Engineer: The target is a SUKH-3 domain containing protein from Streptomyces, possibly just one domain of it: MPPYLTREEVERRLTAAGWEPGREKGDEATAVMEQAVSSLAEMGCSVTPFPAAVDFVTEFVGLRVPFPGHDADKEYVTFTVRYFEESFADSISELADWVEQPLFPVAYVNNDRALALVDPQDRYFLTHWSGDYYLGKGRYEALACLMTGRHYDLEEVDV

The starting design is a 64-residue minibinder: SLEEALELLEAIANGNYTADTLERLRDSAFKLDSEDRRKFQAAFREAAKRNGGSNALQDRVSGR

Predicted starting complex, target first:
């Protein structure tokens, strides 16, 4: 599937938010992911980090990417995900069952109150109040979806 | 409630909505338990088919 943004445009928006090639926030990523695990465990949802999730969070944690032409204080993607709305425990578990893979939370769309998740095969998913969706495989396709508010149907995950 | 969420969804899908309608839909949808959430999401998928797909219907609700 063609991505909703080019790699060049994804990197431009990341750079404007403070990203640079080779960004590596290992200590912050560890702290955030441990809190996310603890927060979800309190809600009965067990998640365990895996390489694809660690790689993503290590590179992007701390960044906020606003939606162009909208209120930047309200409409943004955040990559610092440590606390969860009560409904996300069931949503993550049900989506993981459907995907038949473990999932780990990696991004949050603030105004949509939607959670992005990754599996061990580097495939990305979104749980949204309107439904569950596919965001593509690999970070660039997923970031293009997140930065534009676009998605794919969940059934497109098995290409 | 599921009934309220479905009513608001149909109003929005038919073009009969205000900013208040959109906010109420989002708030109502967030409060649904798992069973009602699945029912609502099935209805959303059906409404999306009539409205150019889920991206298009969500753009209407989100204002993006």
């Amino acid at each position: 599937m063609p991505p909703y943004l080019t790699r060049e445009e994804v990197e431009r928006r990341l750079t404007a938010a403070g990203w640079e090639p080779g960004r590596e926030k290992g200590d912050e990523a560890t702290a955030v992911m441990e809190q996310a695990v603890s927060s979800l465990a309190e809600m009965g949802c067990s998640v365990t980090p895996f390489p694809a999730a660690v790689d993503f969070v290590t590179e992007f944690v701390g960044l906020r990417v606003p939606f162009p032409g909208h209120d930047a204080d309200k409409e943004y993607v955040t990559f610092t995900v440590r606390y969860f709305e009560e409904s996300f425990a069931d949503s993550i578990s049900e989506l993981a069952d459907w995907v038949e893979q473990p999932l780990f939370p990696v991004a949050y769309v603030n105004n949509d109150r939607a959670l992005a998740l990754v599996d061990p095969q580097d495939r990305y998913f979104l749980t949204h109040w309107s439904g569950d969706y596919y965001l593509g495989k690999g970070r660039y396709e997923a970031l293009a979806c997140l930065m534009t508010g676009r998605h794919y149907d969940l059934e497109e995950v098995d290409v | 409630s599921l009934e309220e969420a479905l009513e608001l969804l149909e109003a929005i899908a038919n073009g009969n909505y205000t900013a208040d309608t959109l906010e109420r839909l989002r708030d109502s949808a967030f409060k649904l338990d798992s069973e009602d959430r699945r029912k609502f999401q099935a209805a959303f998928r059906e409404a999306a088919k009539r409205n150019g797909g889920s991206n298009a219907l969500q753009d209407r609700v989100s204002g993006r």

Where do they meet?

Analyst: Around a target loop bearing Trp129 and Ser130. The binder's second, third and fourth helices surround that tryptophan with Leu25, Arg26, Ala29, Phe30, Phe40, Phe44 and Val61. Farther out lie the target's Tyr133 and His151, and charged partners including Glu75, Glu94, Asp112 and Arg150. Nothing here is measured in a lab: the structures and all effects on binding are computed. Each candidate is compared with the incumbent, the best design so far.

Engineer: Say I introduce Q41Y. What happens to binding?

Analyst: Predicted binding stays put. Gln41, in the binder's third helix, hydrogen bonds to the backbone of target Trp129 and rests against Ser130 and Gly131. Tyrosine keeps that packing and bonds to the target's His128 backbone instead, while binder Ser34 loses its bond to target Asp90. It looks like an even trade, and the starting design remains the incumbent.

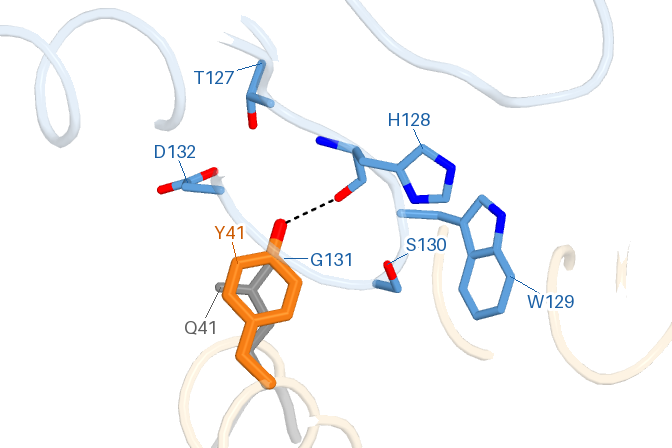
Q41Y beside target His128, Trp129, Ser130 and Gly131, with the old side chain gray, the new one orange and target residues blue. Here and below, any dashes link polar atoms that lie close in one sampled model; the text counts only contacts that most of the models share.

Engineer: Should I prioritize R64A when choosing which binders to make?

Analyst: No, predicted binding falls. Arg64, the binder's last residue, lies against target His70 and forms salt bridges with Glu75 and Asp112. Alanine has neither the reach nor the charge, and makes no lasting contact. The arginine probably tethers the tail to this acidic patch, and it stays.

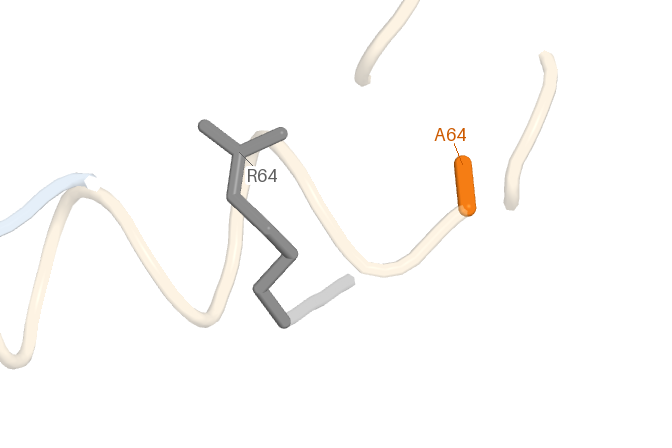
R64A, with the old binder laid onto the new pose and no target residue close enough to be drawn.

Engineer: Does Q58L push affinity up or down?

Analyst: Up, in the prediction. Gln58, in the binder's fourth helix, hydrogen bonds to target Ser130 and Tyr133. Leucine gives up both bonds and nestles against the target's His128, Trp129 and Tyr133. Among three aromatic rings, burying a nonpolar side chain plausibly pays more than hydrogen bonds that water could also supply. This candidate becomes the incumbent.

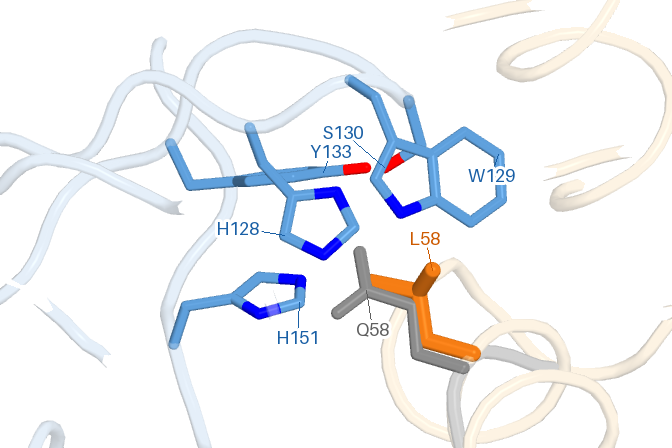
Q58L among target His128, Trp129, Ser130, Tyr133 and His151.

Engineer: How does K31Y look for binding?

Analyst: Promising: modelled binding improves. Lys31, in the binder's second helix, has no settled partner, whereas tyrosine hydrogen bonds to target Arg113, although binder Leu58 slips off target Trp129. The gain could come from the new bond or from removing a positive charge near an arginine. The incumbent now carries Q58L and K31Y.

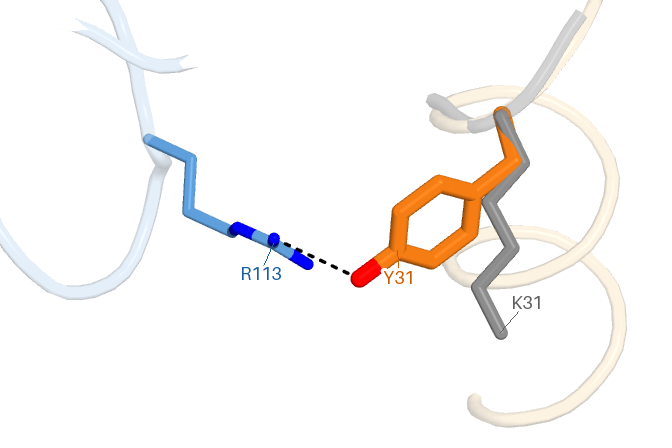
K31Y next to target Arg113.

Engineer: In short, what is the expected effect of R38Y?

Analyst: It is expected to have essentially none. Arg38, in the binder's third helix, forms a salt bridge with target Glu94, and tyrosine finds no stable contact in its place. That bridge seems to contribute little, as is common for charge pairs open to water. The incumbent stands.

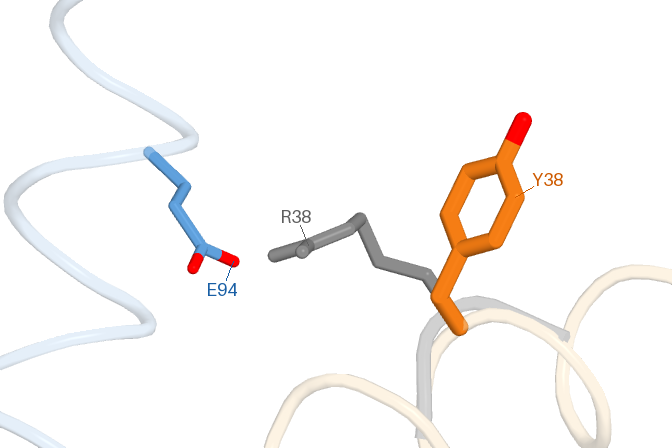
R38Y near target Glu94.

Engineer: True or false: Q41Y, made on the present incumbent, strengthens binding.

Analyst: False; this time predicted binding gets weaker. Binder Gln41 now bonds to the backbones of both His128 and Trp129 on the target, and tyrosine keeps only the first. Elsewhere, binder Ser34 lets go of target Asp90 and binder Leu58 shifts from target Tyr133 to Trp129. New contacts from the binder's Arg26 and Phe30 apparently fail to compensate. A replacement that is harmless in one design can be costly in another, and Gln41 stays.

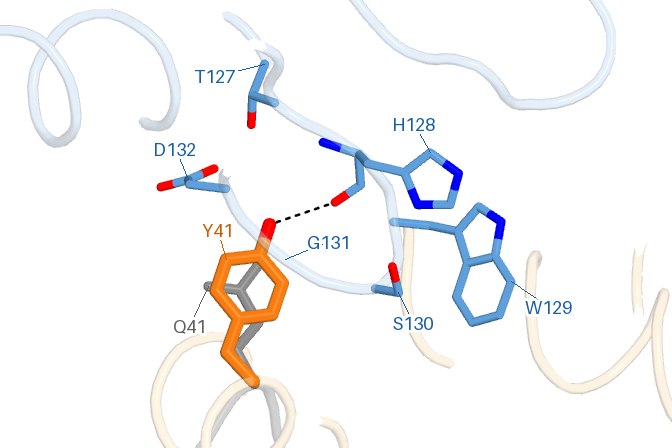
Q41Y on the updated incumbent, beside target His128, Trp129, Ser130 and Gly131.

Engineer: Suppose I introduce L25W. What happens to binding?

Analyst: Predicted binding decreases sharply. Leucine and tryptophan both touch target Trp129 from the binder's second helix, but binder Leu58 again moves from target Tyr133 to Trp129. Those contacts hardly explain so large a loss. Perhaps the bulky ring disturbs the fit of the helices around the target's tryptophan. Leu25 is kept.

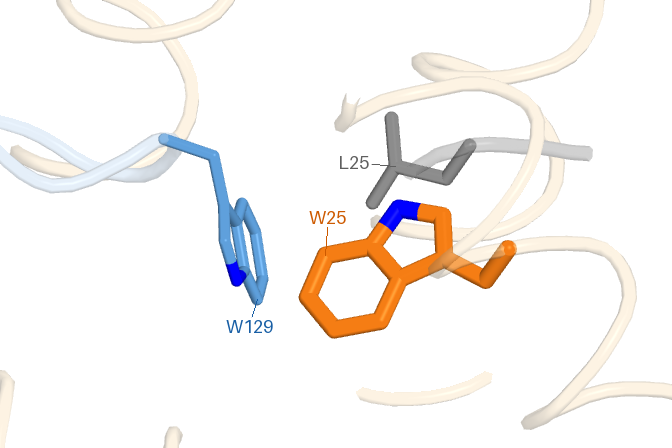
L25W against target Trp129.

Engineer: Should I prioritize S54H?

Analyst: There's no particular reason to; computed binding is about unchanged. Ser54, in the binder's fourth helix, sits against target Tyr133 and hydrogen bonds to His151. Histidine keeps the Tyr133 contact and bonds to target Asp153 and the His151 backbone. However, binder Asn55 loses part of its hold on target His151, and binder Leu58 leaves target His128. Gains and losses seem to cancel, so the incumbent stands.

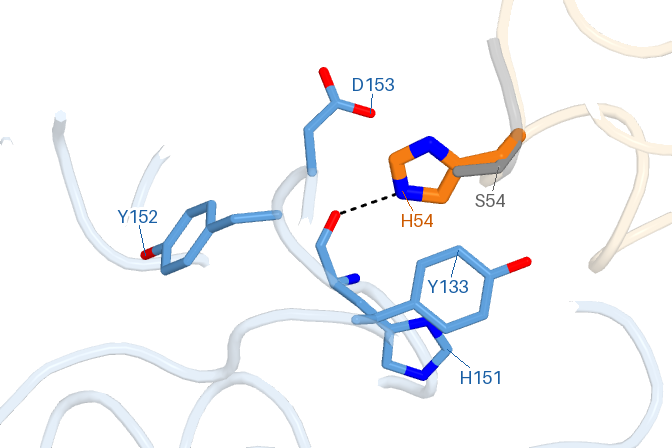
S54H with target Tyr133, His151 and Asp153.

Engineer: Taken together, do E3D, T21S, A43S and S62N move affinity up or down?

Analyst: Up, by prediction. Binder positions 3, 21 and 43, in the first, second and third helices, have no consistent target contact before or after. In the fourth helix, Asn62 just grazes target Asp112, where serine had no partner. The contacts don't account for the gain, and no single replacement can be credited. All four enter the incumbent.

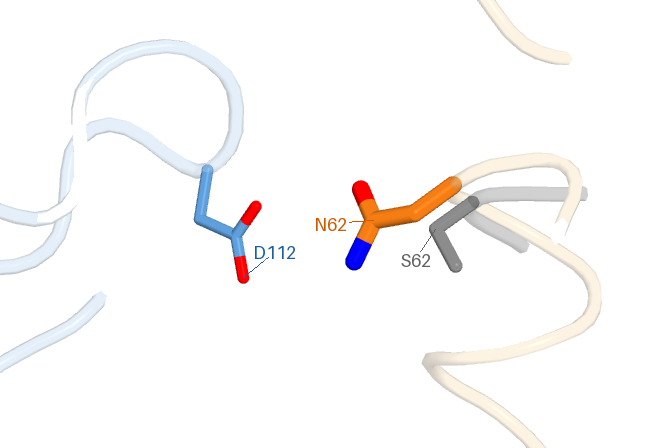
S62N near target Asp112.

Engineer: How does the combination of L25K, A29F, D59E and N62W look?

Analyst: Poor; modelled binding deteriorates badly. Binder Lys25 loses the leucine's contact with target Trp129, while Phe29 touches that ring as alanine did. Binder Glu59 preserves the salt bridge to target Arg150, and Trp62 leans on target Asn111 and Asp112. In the binder's second helix, Arg26, Asp27 and Phe30 lose contacts with target Trp129, Arg113 and Glu85, respectively. Added charge and bulk beside the target's tryptophan are plausible culprits, but the four effects can't be separated. None is carried forward.

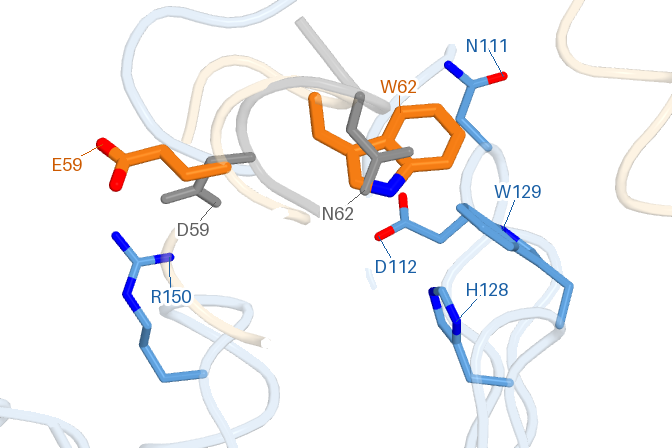
N62W and D59E with target Asn111, Asp112, His128, Trp129 and Arg150.

Engineer: What effect should I expect from R26K?

Analyst: No real change in predicted binding. At this position in the binder's second helix, arginine and lysine both lie against target Trp129. Each offers a long aliphatic stem with a positive tip, which presumably makes them interchangeable here. The incumbent keeps Arg26.

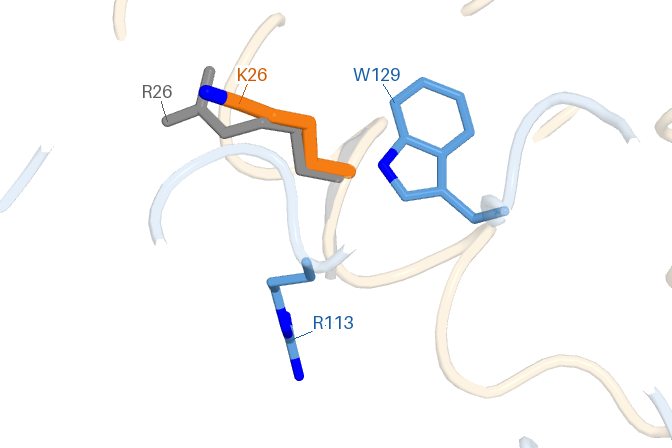
R26K beside target Arg113 and Trp129.

Engineer: True or false: Y31S strengthens binding.

Analyst: False; predicted binding is essentially unchanged. In this incumbent, binder Tyr31 only brushes target Arg113, and serine makes no lasting contact. So the tyrosine's hydrogen bond is not needed now, and the earlier gain may have owed more to removing the lysine. Tyr31 remains.

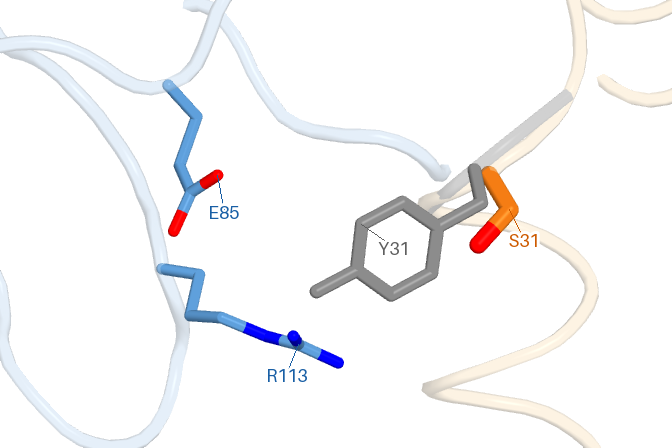
Y31S near target Glu85 and Arg113.

Engineer: If I introduce S54E, what happens to binding?

Analyst: It drops steeply in the prediction. Glutamate still touches target Tyr133, but loses the serine's hydrogen bond to target His151 and brings a negative charge close to target Asp153. Since the bulky histidine is tolerated at this binder position, repulsion is a likelier cause than size. Ser54 stays.

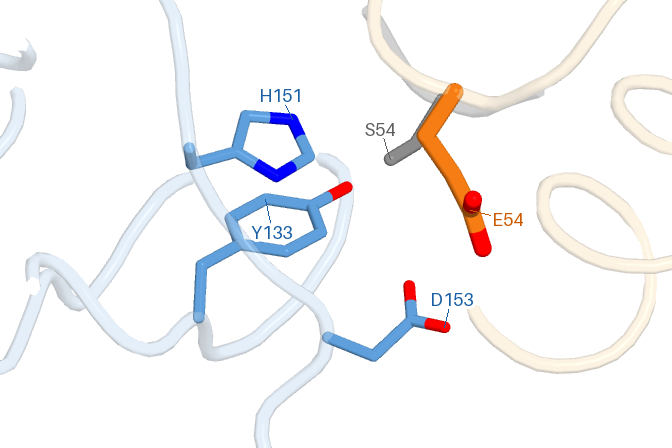
S54E with target Tyr133, His151 and Asp153.

Engineer: Does Q41H deserve priority?

Analyst: No, computed binding falls. Histidine still sits against target Ser130 and Gly131, and bonds to the backbones of Trp129 and Gly131 instead of His128 and Trp129. That looks like a fair swap, so the contacts leave the loss unexplained. With tyrosine also worse after the Leu58 and Tyr31 replacements, I infer that a flexible amide now fits this target loop better than a rigid ring. The binder keeps Gln41.

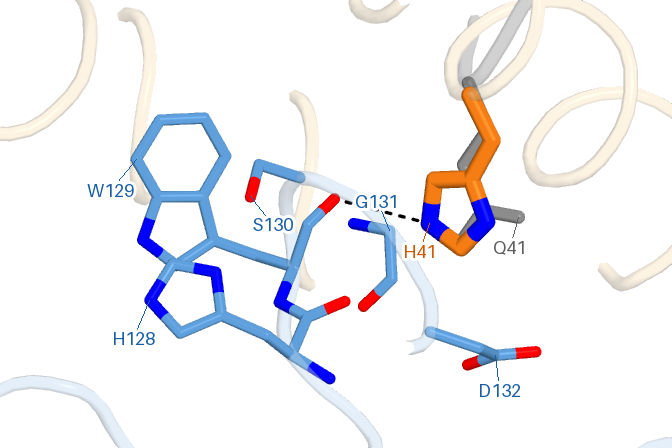
Q41H along target His128, Trp129, Ser130 and Gly131.

Engineer: Which way does F30H push affinity?

Analyst: Neither direction, the prediction suggests. Phe30, in the binder's second helix, touches target Glu85, Phe88, Arg113 and Trp129. Histidine loses Phe88, keeps the others and adds a hydrogen bond to Glu85. Meanwhile binder Gln41 gains packing with target Trp129, and binder Leu58 leaves target His128. This partly polar patch appears to accept either ring, and the incumbent is unchanged.

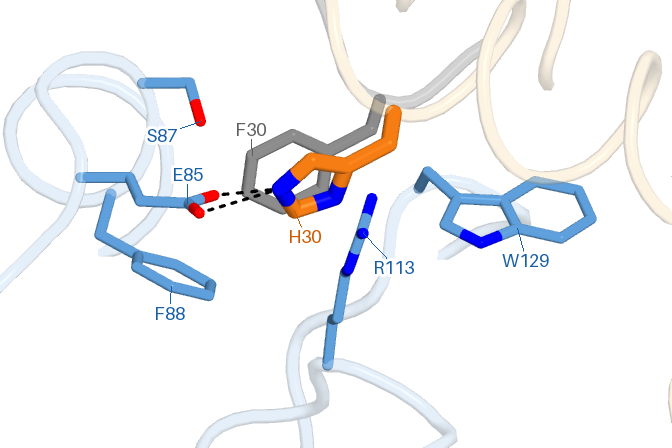
F30H among target Glu85, Phe88, Arg113 and Trp129.

Engineer: How does F44N look?

Analyst: Very poor; predicted binding deteriorates greatly. Phe44, in the binder's third helix, presses against target Trp129 and Ser130. Asparagine bonds to the Ser130 backbone but no longer touches Trp129, and binder Ser54 loses target Tyr133. New bonds from binder Asn62 to target Asn111 and Asp112 don't rescue it. A small polar group probably cannot replace a ring fitted against the tryptophan, so Phe44 stays.

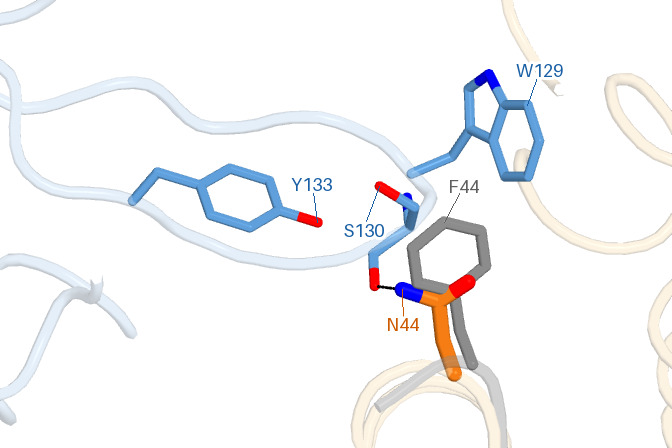
F44N beside target Trp129, Ser130 and Tyr133.

Engineer: Briefly, what is R37E expected to do?

Analyst: It is expected to leave binding about the same. Arg37, in the binder's third helix, has a salt bridge to target Glu94 in this incumbent. Glutamate gives that up and only skims target Ser91 and Trp129. As with binder Arg38, one bridge to Glu94 seems dispensable, perhaps because the neighboring arginine remains. The incumbent stands.

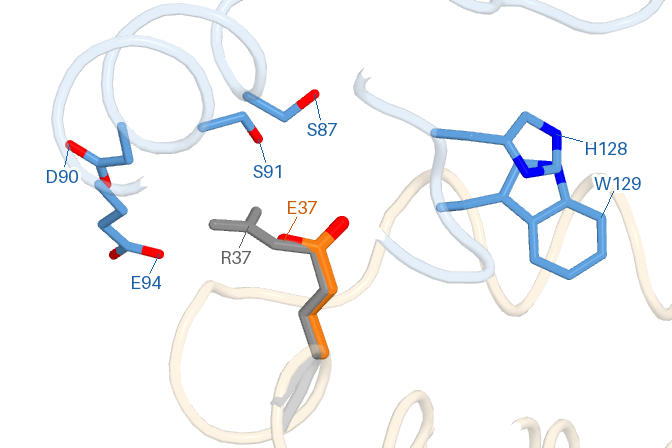
R37E near target Ser91, Glu94 and Trp129.

Engineer: True or false: R26L, D27N, R37E and F44W together strengthen binding.

Analyst: False; modelled binding gets much weaker. Binder Leu26 still touches target Trp129, but Asn27 and Glu37 forfeit salt bridges to target Arg113 and Glu94. Binder Trp44 keeps the phenylalanine's contacts and adds a hydrogen bond to target Tyr133. At the tail, binder Arg64 loses target Phe67 and Asp112 and ends up near the like-charged Arg150. R37E is harmless alone, which points toward the other replacements or their combination, without singling one out. All are set aside.

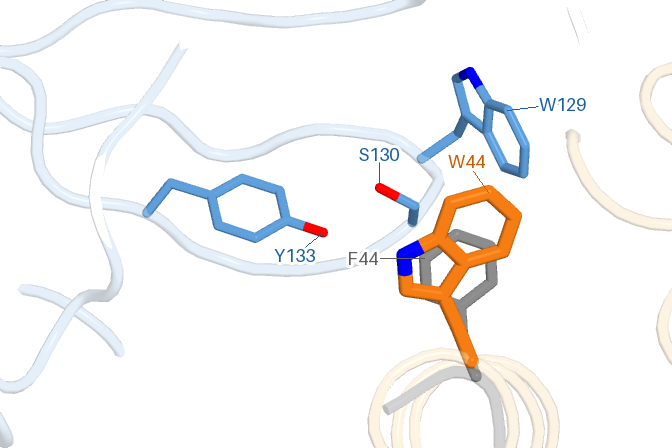
F44W with target Trp129, Ser130 and Tyr133.

Engineer: And if I introduce F40W, what happens to binding?

Analyst: Predicted binding decreases by a wide margin. Like phenylalanine, tryptophan reaches target Trp129 from the binder's third helix, but the binder's Leu25 and Phe44 both lose touch with that residue. The larger ring probably wedges its neighbors away. Phe40 is retained.

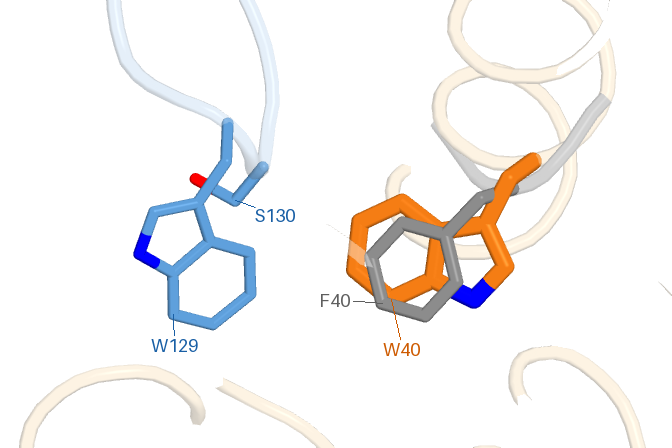
F40W against target Trp129 and Ser130.

Engineer: Which design comes out best overall?

Analyst: The incumbent carrying E3D, T21S, K31Y, A43S, Q58L and S62N. It is predicted to bind far better than the starting design, and its interface is modelled with confidence.

Its sequence is: SLDEALELLEAIANGNYTADSLERLRDSAFYLDSEDRRKFQASFREAAKRNGGSNALLDRVNGR

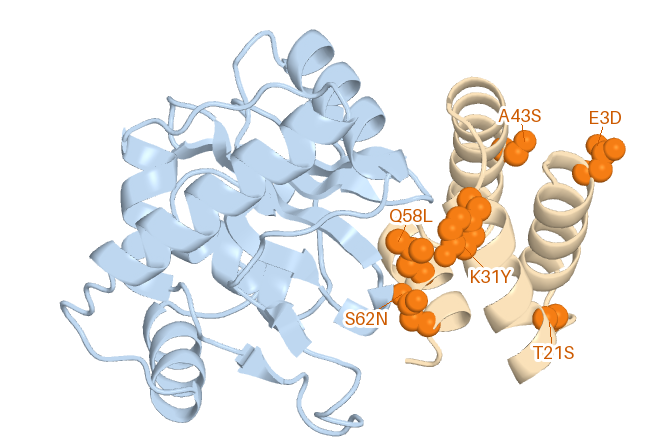
The whole final complex, with the target pale blue, the binder pale orange and side chains that differ from the start as orange spheres.

Engineer: So what does this target want from a binder?

Analyst: The predictions favor a snug, largely nonpolar cradle for target Trp129, built around binder Leu25, Phe40 and Phe44, with Leu58 against the target's His128, Trp129 and Tyr133. They also favor glutamine at binder position 41 to bond with the target's loop backbone, serine or histidine at 54 near target His151, and arginine at 64 for target Glu75 and Asp112.

Binder positions 26, 30, 31, 37 and 38 tolerate the single replacements tried on them, though position 31 does better with tyrosine than with the original lysine. The predictions argue against tryptophan at 25 or 40, a small polar side chain at 44, tyrosine or histidine at 41 in the improved designs, a negative charge at 54 beside target Asp153, and trimming Arg64 to alanine.